# Side-chain substitutions in an antibody Fv against cytochrome c oxidase subunit I

The target was cytochrome c oxidase subunit I from Streptomyces, possibly a single domain of it.

Target sequence: MQAEREQAQREAEALCARLPWLTTGQAEDLTRHYTEQRLGLTRQALQAFADRAGRLRGEYEARYADLRRTLLRRHAVWACLLLASSIGVSTGATWLTR

Starting Fv, with heavy (H:) and light (L:) chains each numbered sequentially and target residues cited without a prefix: VH: QVQLTESGPGLVAPSQSLSITCTVSGFSLTDYYVHWVRQPPGKGLEWLVVIWTGGIAYYNSALKSRLSISKDNSKSQVFLKMNSLQTDDTAMYYCARLYPENYWGQGTTLTVSS VL: DIELTQSPATLSVTPGDSVSLSCRASQSVGNYLHWYQQKSHESPRLLIKYASTLESGIPSRFSGSGSGTDFTLSINSVETEDFGMYFCQQVFTRLETFGGGTKLEIK

In silico complex, binder last:
Amino acid sequence: MQAEREQAQREAEALCARLPWLTTGQAEDLTRHYTEQRLGLTRQALQAFADRAGRLRGEYEARYADLRRTLLRRHAVWACLLLASSIGVSTGATWLTR
Amino acid sequence: QVQLTESGPGLVAPSQSLSITCTVSGFSLTDYYVHWVRQPPGKGLEWLVVIWTGGIAYYNSALKSRLSISKDNSKSQVFLKMNSLQTDDTAMYYCARLYPENYWGQGTTLTVSS
Amino acid sequence: DIELTQSPATLSVTPGDSVSLSCRASQSVGNYLHWYQQKSHESPRLLIKYASTLESGIPSRFSGSGSGTDFTLSINSVETEDFGMYFCQQVFTRLETFGGGTKLEIK
Repeated sequence: MQAEREQAQREAEALCARLPWLTTGQAEDLTRHYTEQRLGLTRQALQAFADRAGRLRGEYEARYADLRRTLLRRHAVWACLLLASSIGVSTGATWLTR
Repeated sequence: QVQLTESGPGLVAPSQSLSITCTVSGFSLTDYYVHWVRQPPGKGLEWLVVIWTGGIAYYNSALKSRLSISKDNSKSQVFLKMNSLQTDDTAMYYCARLYPENYWGQGTTLTVSS
Repeated sequence: DIELTQSPATLSVTPGDSVSLSCRASQSVGNYLHWYQQKSHESPRLLIKYASTLESGIPSRFSGSGSGTDFTLSINSVETEDFGMYFCQQVFTRLETFGGGTKLEIK
């Protein structure tokens, strides 16, 4: 944030230096407003990225939970079938690990 | 509460170089411009220099060859350097924040005398 | 550079008088002119900004007028605390300048 503030200030002041009819006070105002606006936009972009990452993580965790539940359900079905047939010497279920 | 405080050597010999420090509090040098103004004894105010937040500076045209300004934002200090001092550089030196509100330091006296 | 010429250099008045101080610029500065008061052994104090806007905390007996090259600071009914130096400042250009000053003293 401080590095971004300093960069925004340099950009605005470089522009103001090329506009010689602006007074020192006008350059100071322009620099302050530009910097606040740019930091606001950066803050919005970072918040949107964080929100998007949080949604993706939530979706991944939901898919993982659903897959785990599905695999556990399948193993339970296979375990029940194998127990019914293991009196007949059947083996072979595998754990889902995720 | 906004404050500016100047400090300098007080007495300097002619032809020497000077550094005066303005220490600020109550605001950040990343947010406001700082000016230097001097006043010879019994005379009027003379604007010297402004330093912008990003470091661009504008100097009094008559003194530009002898002045330089810099700052350290982390120490809240602005530095005025002046080379080739002469007796007519004897003055009260002020630092000031002039916009949007007007704040002046108390000033520091520089005497250039052999 | 813009030169500011203040007149008169010294103005002697009795408390209660109304006075006007003049500041003339060598070229137009629009309304980008400020007025300061400086008492003995003090830093300058801003009185009027942008030719005519009274600074917060300044008594209403102070007023400013003018634009371009000719500016006037008026003090209606001078009080004893008003004696001292008065300076104009142009902020139209980045190379700012002050006038030479007017001394307001007791007659």

All structures and effects described here were computed predictions, and none was confirmed by experiment.

## The framework edge, CDR-H2 and the light-chain loops

Step 1 combined H:Val50His with L:Tyr32Gln. H:Val50 only grazed Thr24, while L:Tyr32 lay against Thr23 and hydrogen-bonded to Gln26. The variant was a poorer predicted binder than the starting design, which remained the parent. The histidine packed against Thr24, and the glutamine kept the Thr23 contact but lost the hydrogen bond. A larger, polar side chain may have fitted poorly at H:50, although the cost could not be assigned to either substitution.

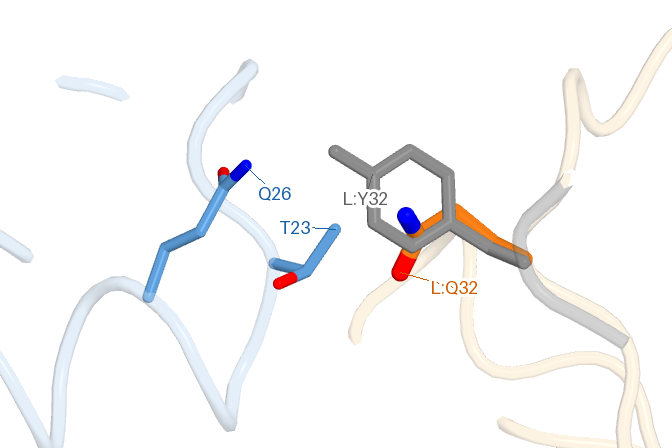
L:Tyr32Gln beside Thr23 and Gln26, with the old side chain in gray, the new one in orange and target residues in blue. In every panel, a dashed line is a polar contact in that particular model; only those that persist from model to model count as bonds in the text.

Step 2 paired H:Trp52Arg with L:Arg94Glu. The tryptophan in CDR-H2 rested on Glu13, Cys16 and Ala27, and the arginine in CDR-L3 hydrogen-bonded to the backbone of Cys16, Leu19 and Leu22. The predicted effect was strongly negative, and the parent was kept. The variant could not be placed reliably on the target, so its contacts were unknown. Either change could have been responsible: arginine lacks the broad ring system of tryptophan, and glutamate cannot donate hydrogen bonds to backbone carbonyls.

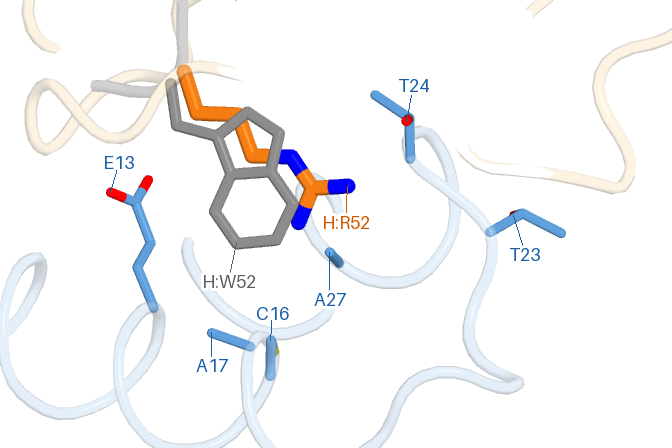
H:Trp52Arg, with the variant laid onto the parent's pose, near Glu13, Cys16, Ala17, Thr23, Thr24 and Ala27.

In step 3, H:Trp52Met altered the same packing residue, together with L:Thr93Gly at a position that had no stable contact with the target. This variant was a poorer predicted binder and was set aside. Its binding geometry was again uncertain. Since both tryptophan replacements had left the pose in doubt, the rigid indole probably helped seat the Fv, though glycine might also have loosened CDR-L3.

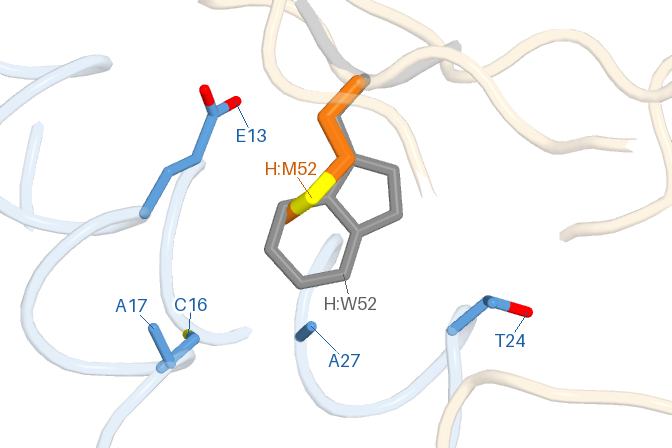
H:Trp52Met with Glu13, Cys16, Ala17, Thr24 and Ala27.

Step 4 made the single substitution H:Tyr58Val, where the tyrosine just brushed Ala17. The predicted effect was neutral, and the parent stayed in place. Valine made no lasting contact with the target, which suggested that the ring at this edge of the interface had contributed little.

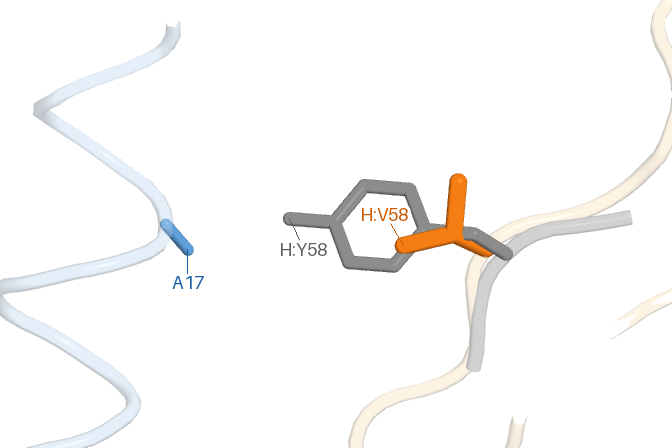
H:Tyr58Val next to Ala17.

## The heavy-chain loops and CDR-L3

Step 5 introduced H:Thr30Ser and H:Tyr99His. The backbone of H:Thr30 hydrogen-bonded to Gln9, and H:Tyr99 in CDR-H3 lay across Gly25, Glu28 and Asp29, with a hydrogen bond to Asp29. The result was a better predicted binder, and it became the parent. Both new residues reproduced the old contacts, so these did not explain the gain. A compact, polar imidazole might have suited the acidic patch, but the serine could also have contributed.

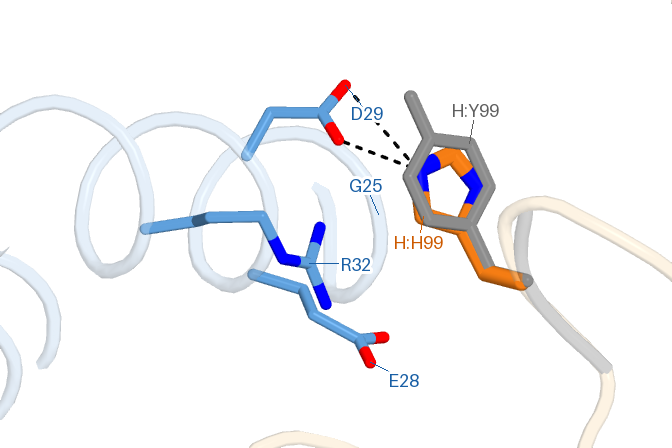
H:Tyr99His among Gly25, Glu28, Asp29 and Arg32.

Step 6 tested H:Thr53Tyr with L:Arg94Val. The threonine hydrogen-bonded to Glu13 through both its backbone and its side chain, and the arginine held the target backbone from Cys16 into the following loop. The predicted effect was negative, so neither substitution was retained.

The tyrosine kept the backbone bond to Glu13, packed against Gln9, Glu13, Glu28 and Thr31, and hydrogen-bonded to Arg32 and the Glu28 backbone. H:Ser30 also gained a backbone bond to Arg5, and H:Trp52 reached Ala17. Valine, however, only skimmed Leu22, Thr23 and Thr24. Losing the arginine's hydrogen bonds may have outweighed the additions, although the bulky tyrosine could have carried a cost of its own.

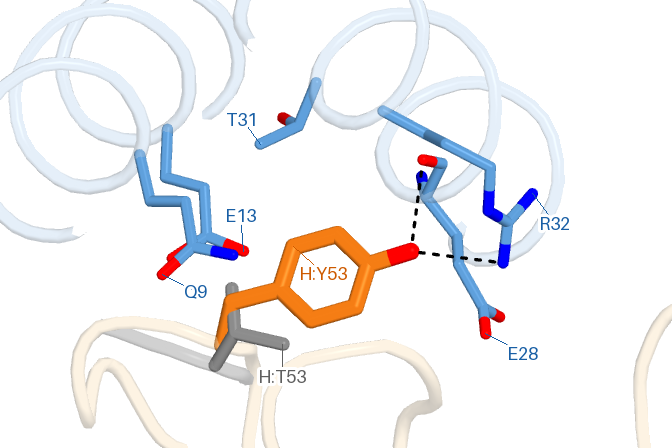
H:Thr53Tyr with Gln9, Glu13, Glu28, Thr31 and Arg32.

Step 7 was H:Gly54Ser, at a glycine that reached Glu13 only through a backbone hydrogen bond. The predicted effect was positive, and the variant became the parent. Serine preserved that bond, added a side-chain hydrogen bond to Glu13 and packed against Arg10 and Glu13. The gain belonged to this substitution alone, and probably came from placing a polar side chain where it could engage the charged face of the helix.

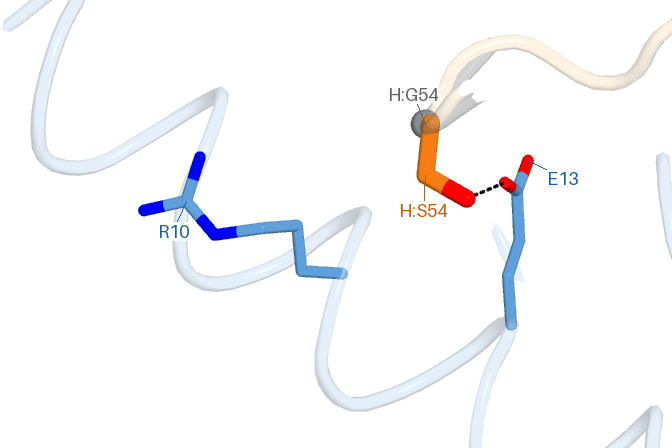
H:Gly54Ser beside Arg10 and Glu13.

Step 8, L:Leu95Glu, changed a CDR-L3 residue that made no persistent contact with the target. The variant was neither a better nor a poorer predicted binder, and it was not adopted. Glutamate likewise stayed clear of the target, which presumably explained why so different a side chain mattered so little.

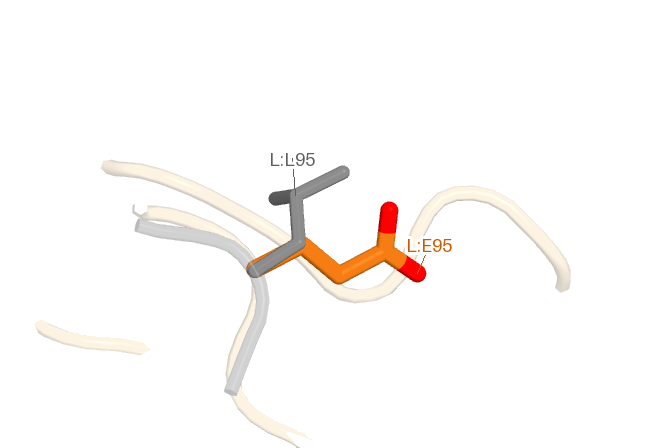
L:Leu95Glu, with no target residue close enough to be drawn.

Step 9 combined L:Leu95Glu, again away from the target, with H:Thr53Met at the threonine that hydrogen-bonded to Glu13. This pair gave a better predicted binder, and both substitutions passed into the new parent.

Methionine gave up the side-chain bond to Glu13 but kept the backbone one, and it packed against Gln9, Thr31 and Arg32. Nearby, H:Asp31 gained a hydrogen bond to Gln9, while H:Ser54 no longer packed against Glu13. Because L:Leu95Glu alone had been neutral, methionine was the likely source of the gain. Its flexible, nonpolar chain apparently filled space between the two target helices, where even polar residues offer aliphatic carbons for packing.

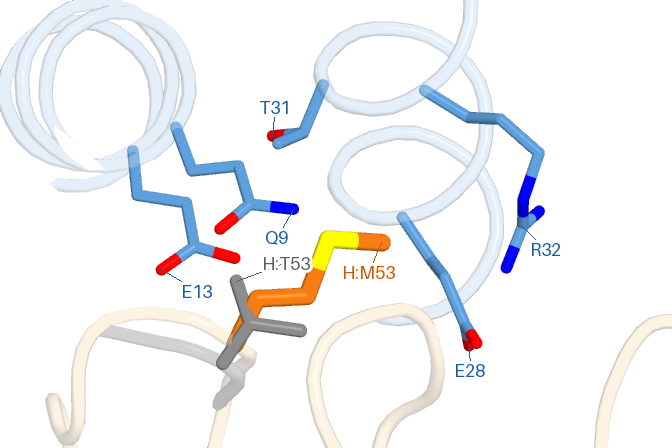
H:Thr53Met with Gln9, Glu13, Glu28, Thr31 and Arg32.

## The Thr23 contact and the Arg5 to Glu13 helix face

Step 10 made L:Tyr32His and L:Val91Leu. The tyrosine contacted Thr23 and hydrogen-bonded to Gln26, and the valine lay at the fringe of Thr23. The predicted effect was negligible, leaving the parent unchanged. Histidine still packed against Thr23 but had no bond to Gln26, and leucine remained as peripheral as valine. The Gln26 bond therefore seemed dispensable, which cast doubt on its loss as the explanation for step 1.

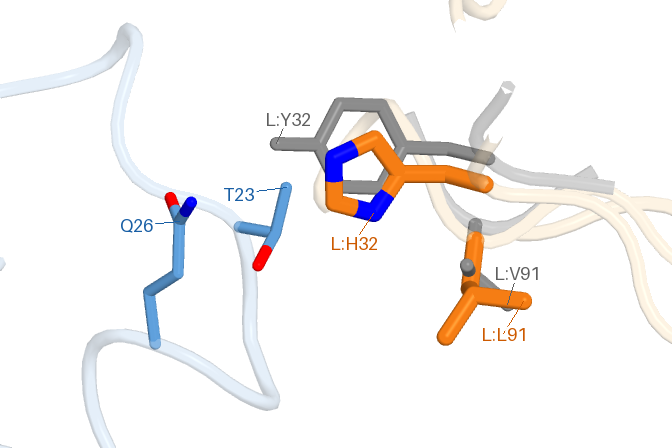
L:Tyr32His and L:Val91Leu near Thr23 and Gln26.

Step 11 brought together H:Asp31Glu and H:Met53Gln. The aspartate formed a salt bridge with Arg5, a hydrogen bond to Gln9 and a backbone bond to Arg32, while the methionine lay against Gln9, Thr31 and Arg32. The variant was a much poorer predicted binder and was discarded.

Glutamate retained only the backbone bond to Arg32. Glutamine touched and hydrogen-bonded to Gln9 and kept the backbone bond to Glu13, but it lost Thr31 and Arg32. One extra methylene may have misplaced the carboxylate, and an amide may have packed less well than a thioether. Their shares of the loss could not be separated.

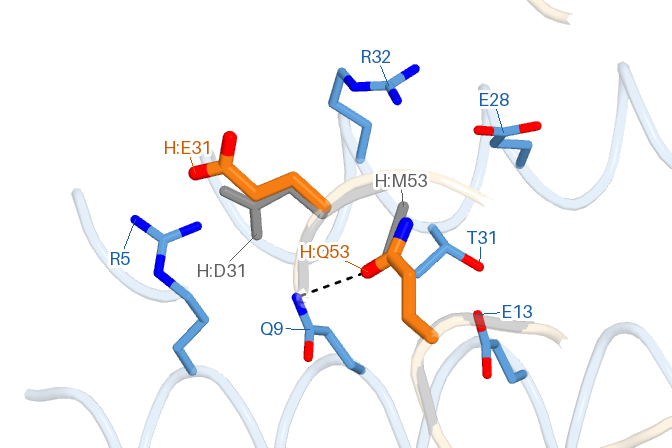
H:Met53Gln and H:Asp31Glu with Arg5, Gln9, Glu13, Glu28, Thr31 and Arg32.

In step 12, H:Ser54Arg replaced the serine that touched Arg10 and hydrogen-bonded to Glu13. The predicted effect was about neutral, and serine was kept. Arginine packed along Glu6, Gln9 and Arg10, forming a salt bridge with Glu6 and a hydrogen bond to Gln9. It retained only the backbone bond to Glu13, however, and brought its positive charge close to Arg10. These gains and costs plausibly cancelled.

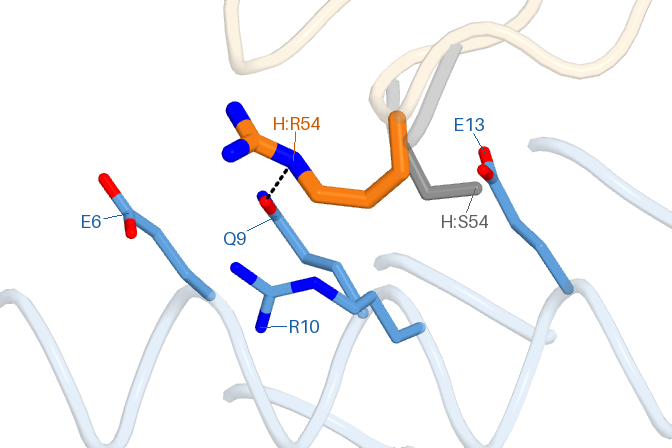
H:Ser54Arg with Glu6, Gln9, Arg10 and Glu13.

## The CDR-H1 tyrosines and the neighboring loops

Step 13 joined H:Tyr32Phe to L:Arg94Trp. This heavy-chain tyrosine rested on Arg32, and the arginine bonded to the backbone of Cys16, Leu19 and Leu22. The predicted effect was strongly negative, and the parent was retained. Phenylalanine made only a glancing contact with Glu13, tryptophan packed against Thr23 without the arginine's bonds, and H:Asp31 lost its bond to Gln9. As in step 6, hydrophobic contact seemed an inadequate replacement for a guanidinium group that could serve several backbone carbonyls, although the missing tyrosine hydroxyl might also have mattered.

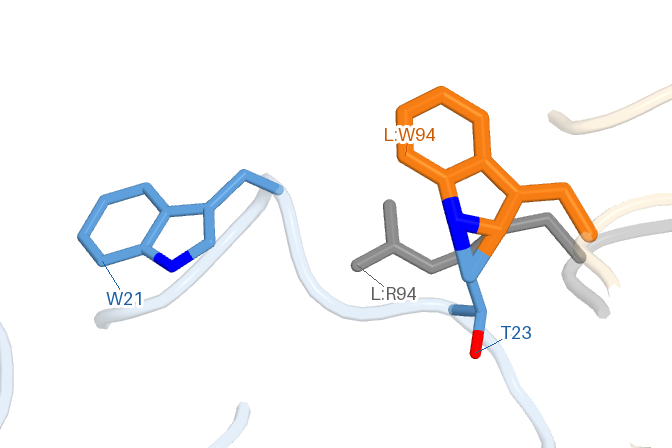
L:Arg94Trp near Trp21 and Thr23, with the parent laid onto the variant's pose.

Step 14 changed adjacent residues through H:Tyr32Leu and H:Tyr33Leu. The first packed against Arg32. The second contacted Glu13, Thr24, Ala27 and Glu28, with a side-chain hydrogen bond to Glu13 and a backbone bond to Glu28. The double substitution produced a far poorer predicted binder and was dropped. No dependable pose emerged. Leucine offered neither a flat ring nor a hydroxyl, and the more extensive contacts of H:Tyr33 made it the likelier, though unproven, source of the loss.

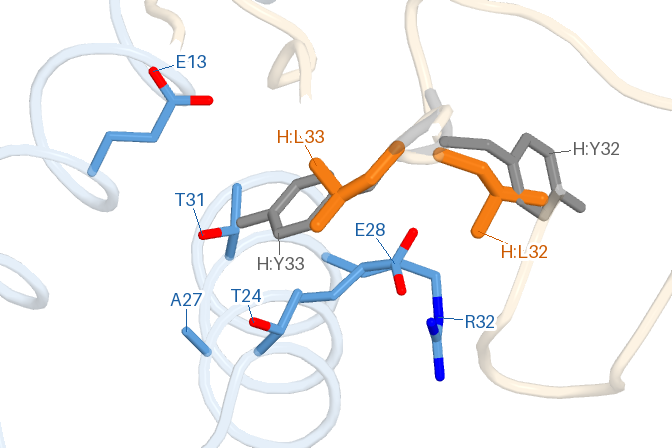
H:Tyr33Leu and H:Tyr32Leu with Glu13, Thr24, Ala27, Glu28, Thr31 and Arg32.

Step 15 comprised H:Ser54Gly and H:Pro100Gly. The serine engaged Arg10 and Glu13, and the proline in CDR-H3 lightly touched Arg32. The predicted effect was negative, and the parent stood. H:Gly54 kept only its backbone bond to Glu13, H:Gly100 had no regular contact, and H:Asp31 lost its bond to Gln9. New bonds from H:Tyr33 and H:His99 to the backbone of Ala27 and Gly25, respectively, evidently did not compensate. The outcome agreed with step 7, though added flexibility in CDR-H3 could have contributed.

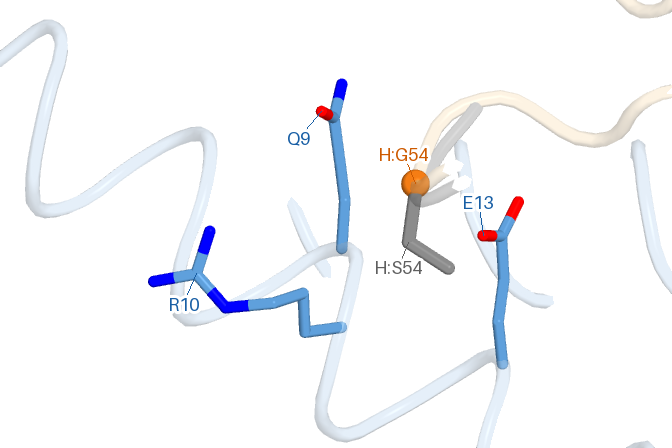
H:Ser54Gly with Gln9, Arg10 and Glu13.

Step 16 paired H:Met53Ser with H:His99Phe. The methionine packed against Gln9, Thr31 and Arg32, and the histidine covered Gly25, Glu28 and Asp29 while hydrogen-bonding to Asp29. The variant was a much poorer predicted binder, and neither substitution was kept.

The Fv shifted on the target. Serine made only a hydrogen bond to Glu13, and phenylalanine settled on Glu28, Thr31 and Arg32. H:Asp31 exchanged its Arg5 salt bridge for one with Arg10 and now bonded to Gln9 through its backbone, while H:Ser30 lost Gln9. Removing both the packing at H:53 and the hydrogen-bonding group at H:99 probably unseated the original pose.

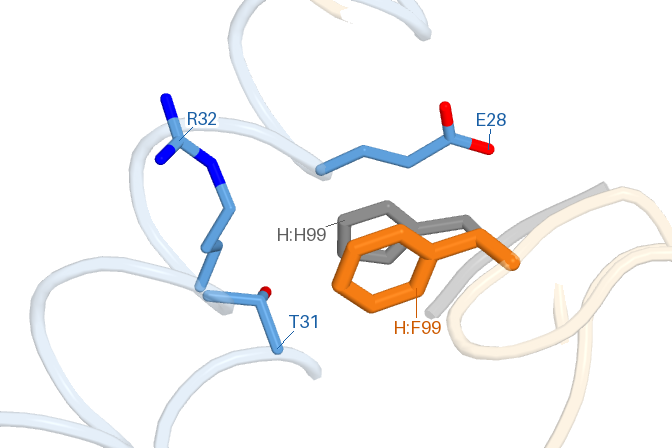
H:His99Phe near Glu28, Thr31 and Arg32, with the parent laid onto the variant's pose.

## The assembled interface

The best design was the one from step 9, carrying H:Thr30Ser, H:Thr53Met, H:Gly54Ser, H:Tyr99His and L:Leu95Glu. It was a far better predicted binder than the starting Fv, and its interface was modelled with confidence.

Final sequence: VH: QVQLTESGPGLVAPSQSLSITCTVSGFSLSDYYVHWVRQPPGKGLEWLVVIWMSGIAYYNSALKSRLSISKDNSKSQVFLKMNSLQTDDTAMYYCARLHPENYWGQGTTLTVSS VL: DIELTQSPATLSVTPGDSVSLSCRASQSVGNYLHWYQQKSHESPRLLIKYASTLESGIPSRFSGSGSGTDFTLSINSVETEDFGMYFCQQVFTREETFGGGTKLEIK

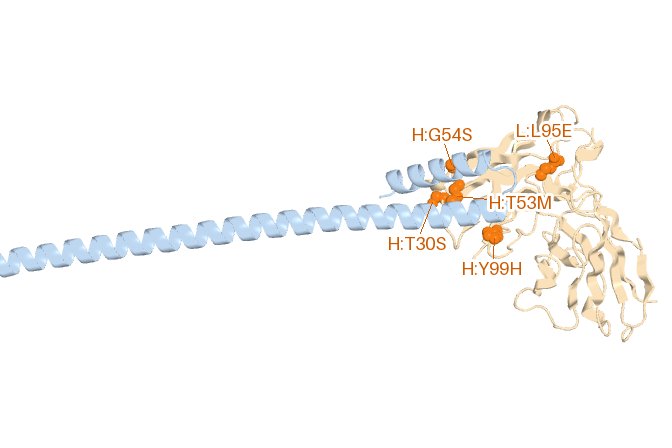
The whole final complex, with the target in pale blue, the binder in pale orange and side chains that differ from the start as orange spheres.

The predictions favored a binder that surrounded Glu13 and bridged the two target helices. That meant large aromatics at H:Tyr33 and H:Trp52, with H:Tyr32 against Arg32 and H:Ile56 against Glu13. They also favored a flexible nonpolar chain at H:53, as in methionine, and a polar side chain at H:54, where serine sufficed and arginine added nothing overall. Around this core, the preferred designs had a short acid at H:31 for Arg5, a hydrogen-bonding ring at H:99 for Asp29, and arginine at L:94 for the backbone of Cys16, Leu19 and Leu22.

H:58 and L:95 tolerated the changes tried, as did L:32 and L:91 when changed together to histidine and leucine. The predictions argued against removing the central aromatics, replacing L:Arg94, lengthening H:Asp31, returning H:54 to glycine, or using polar residues at H:53 and phenylalanine at H:99. Most of these cautions came from paired substitutions, so they were firmer for the combinations than for any single residue.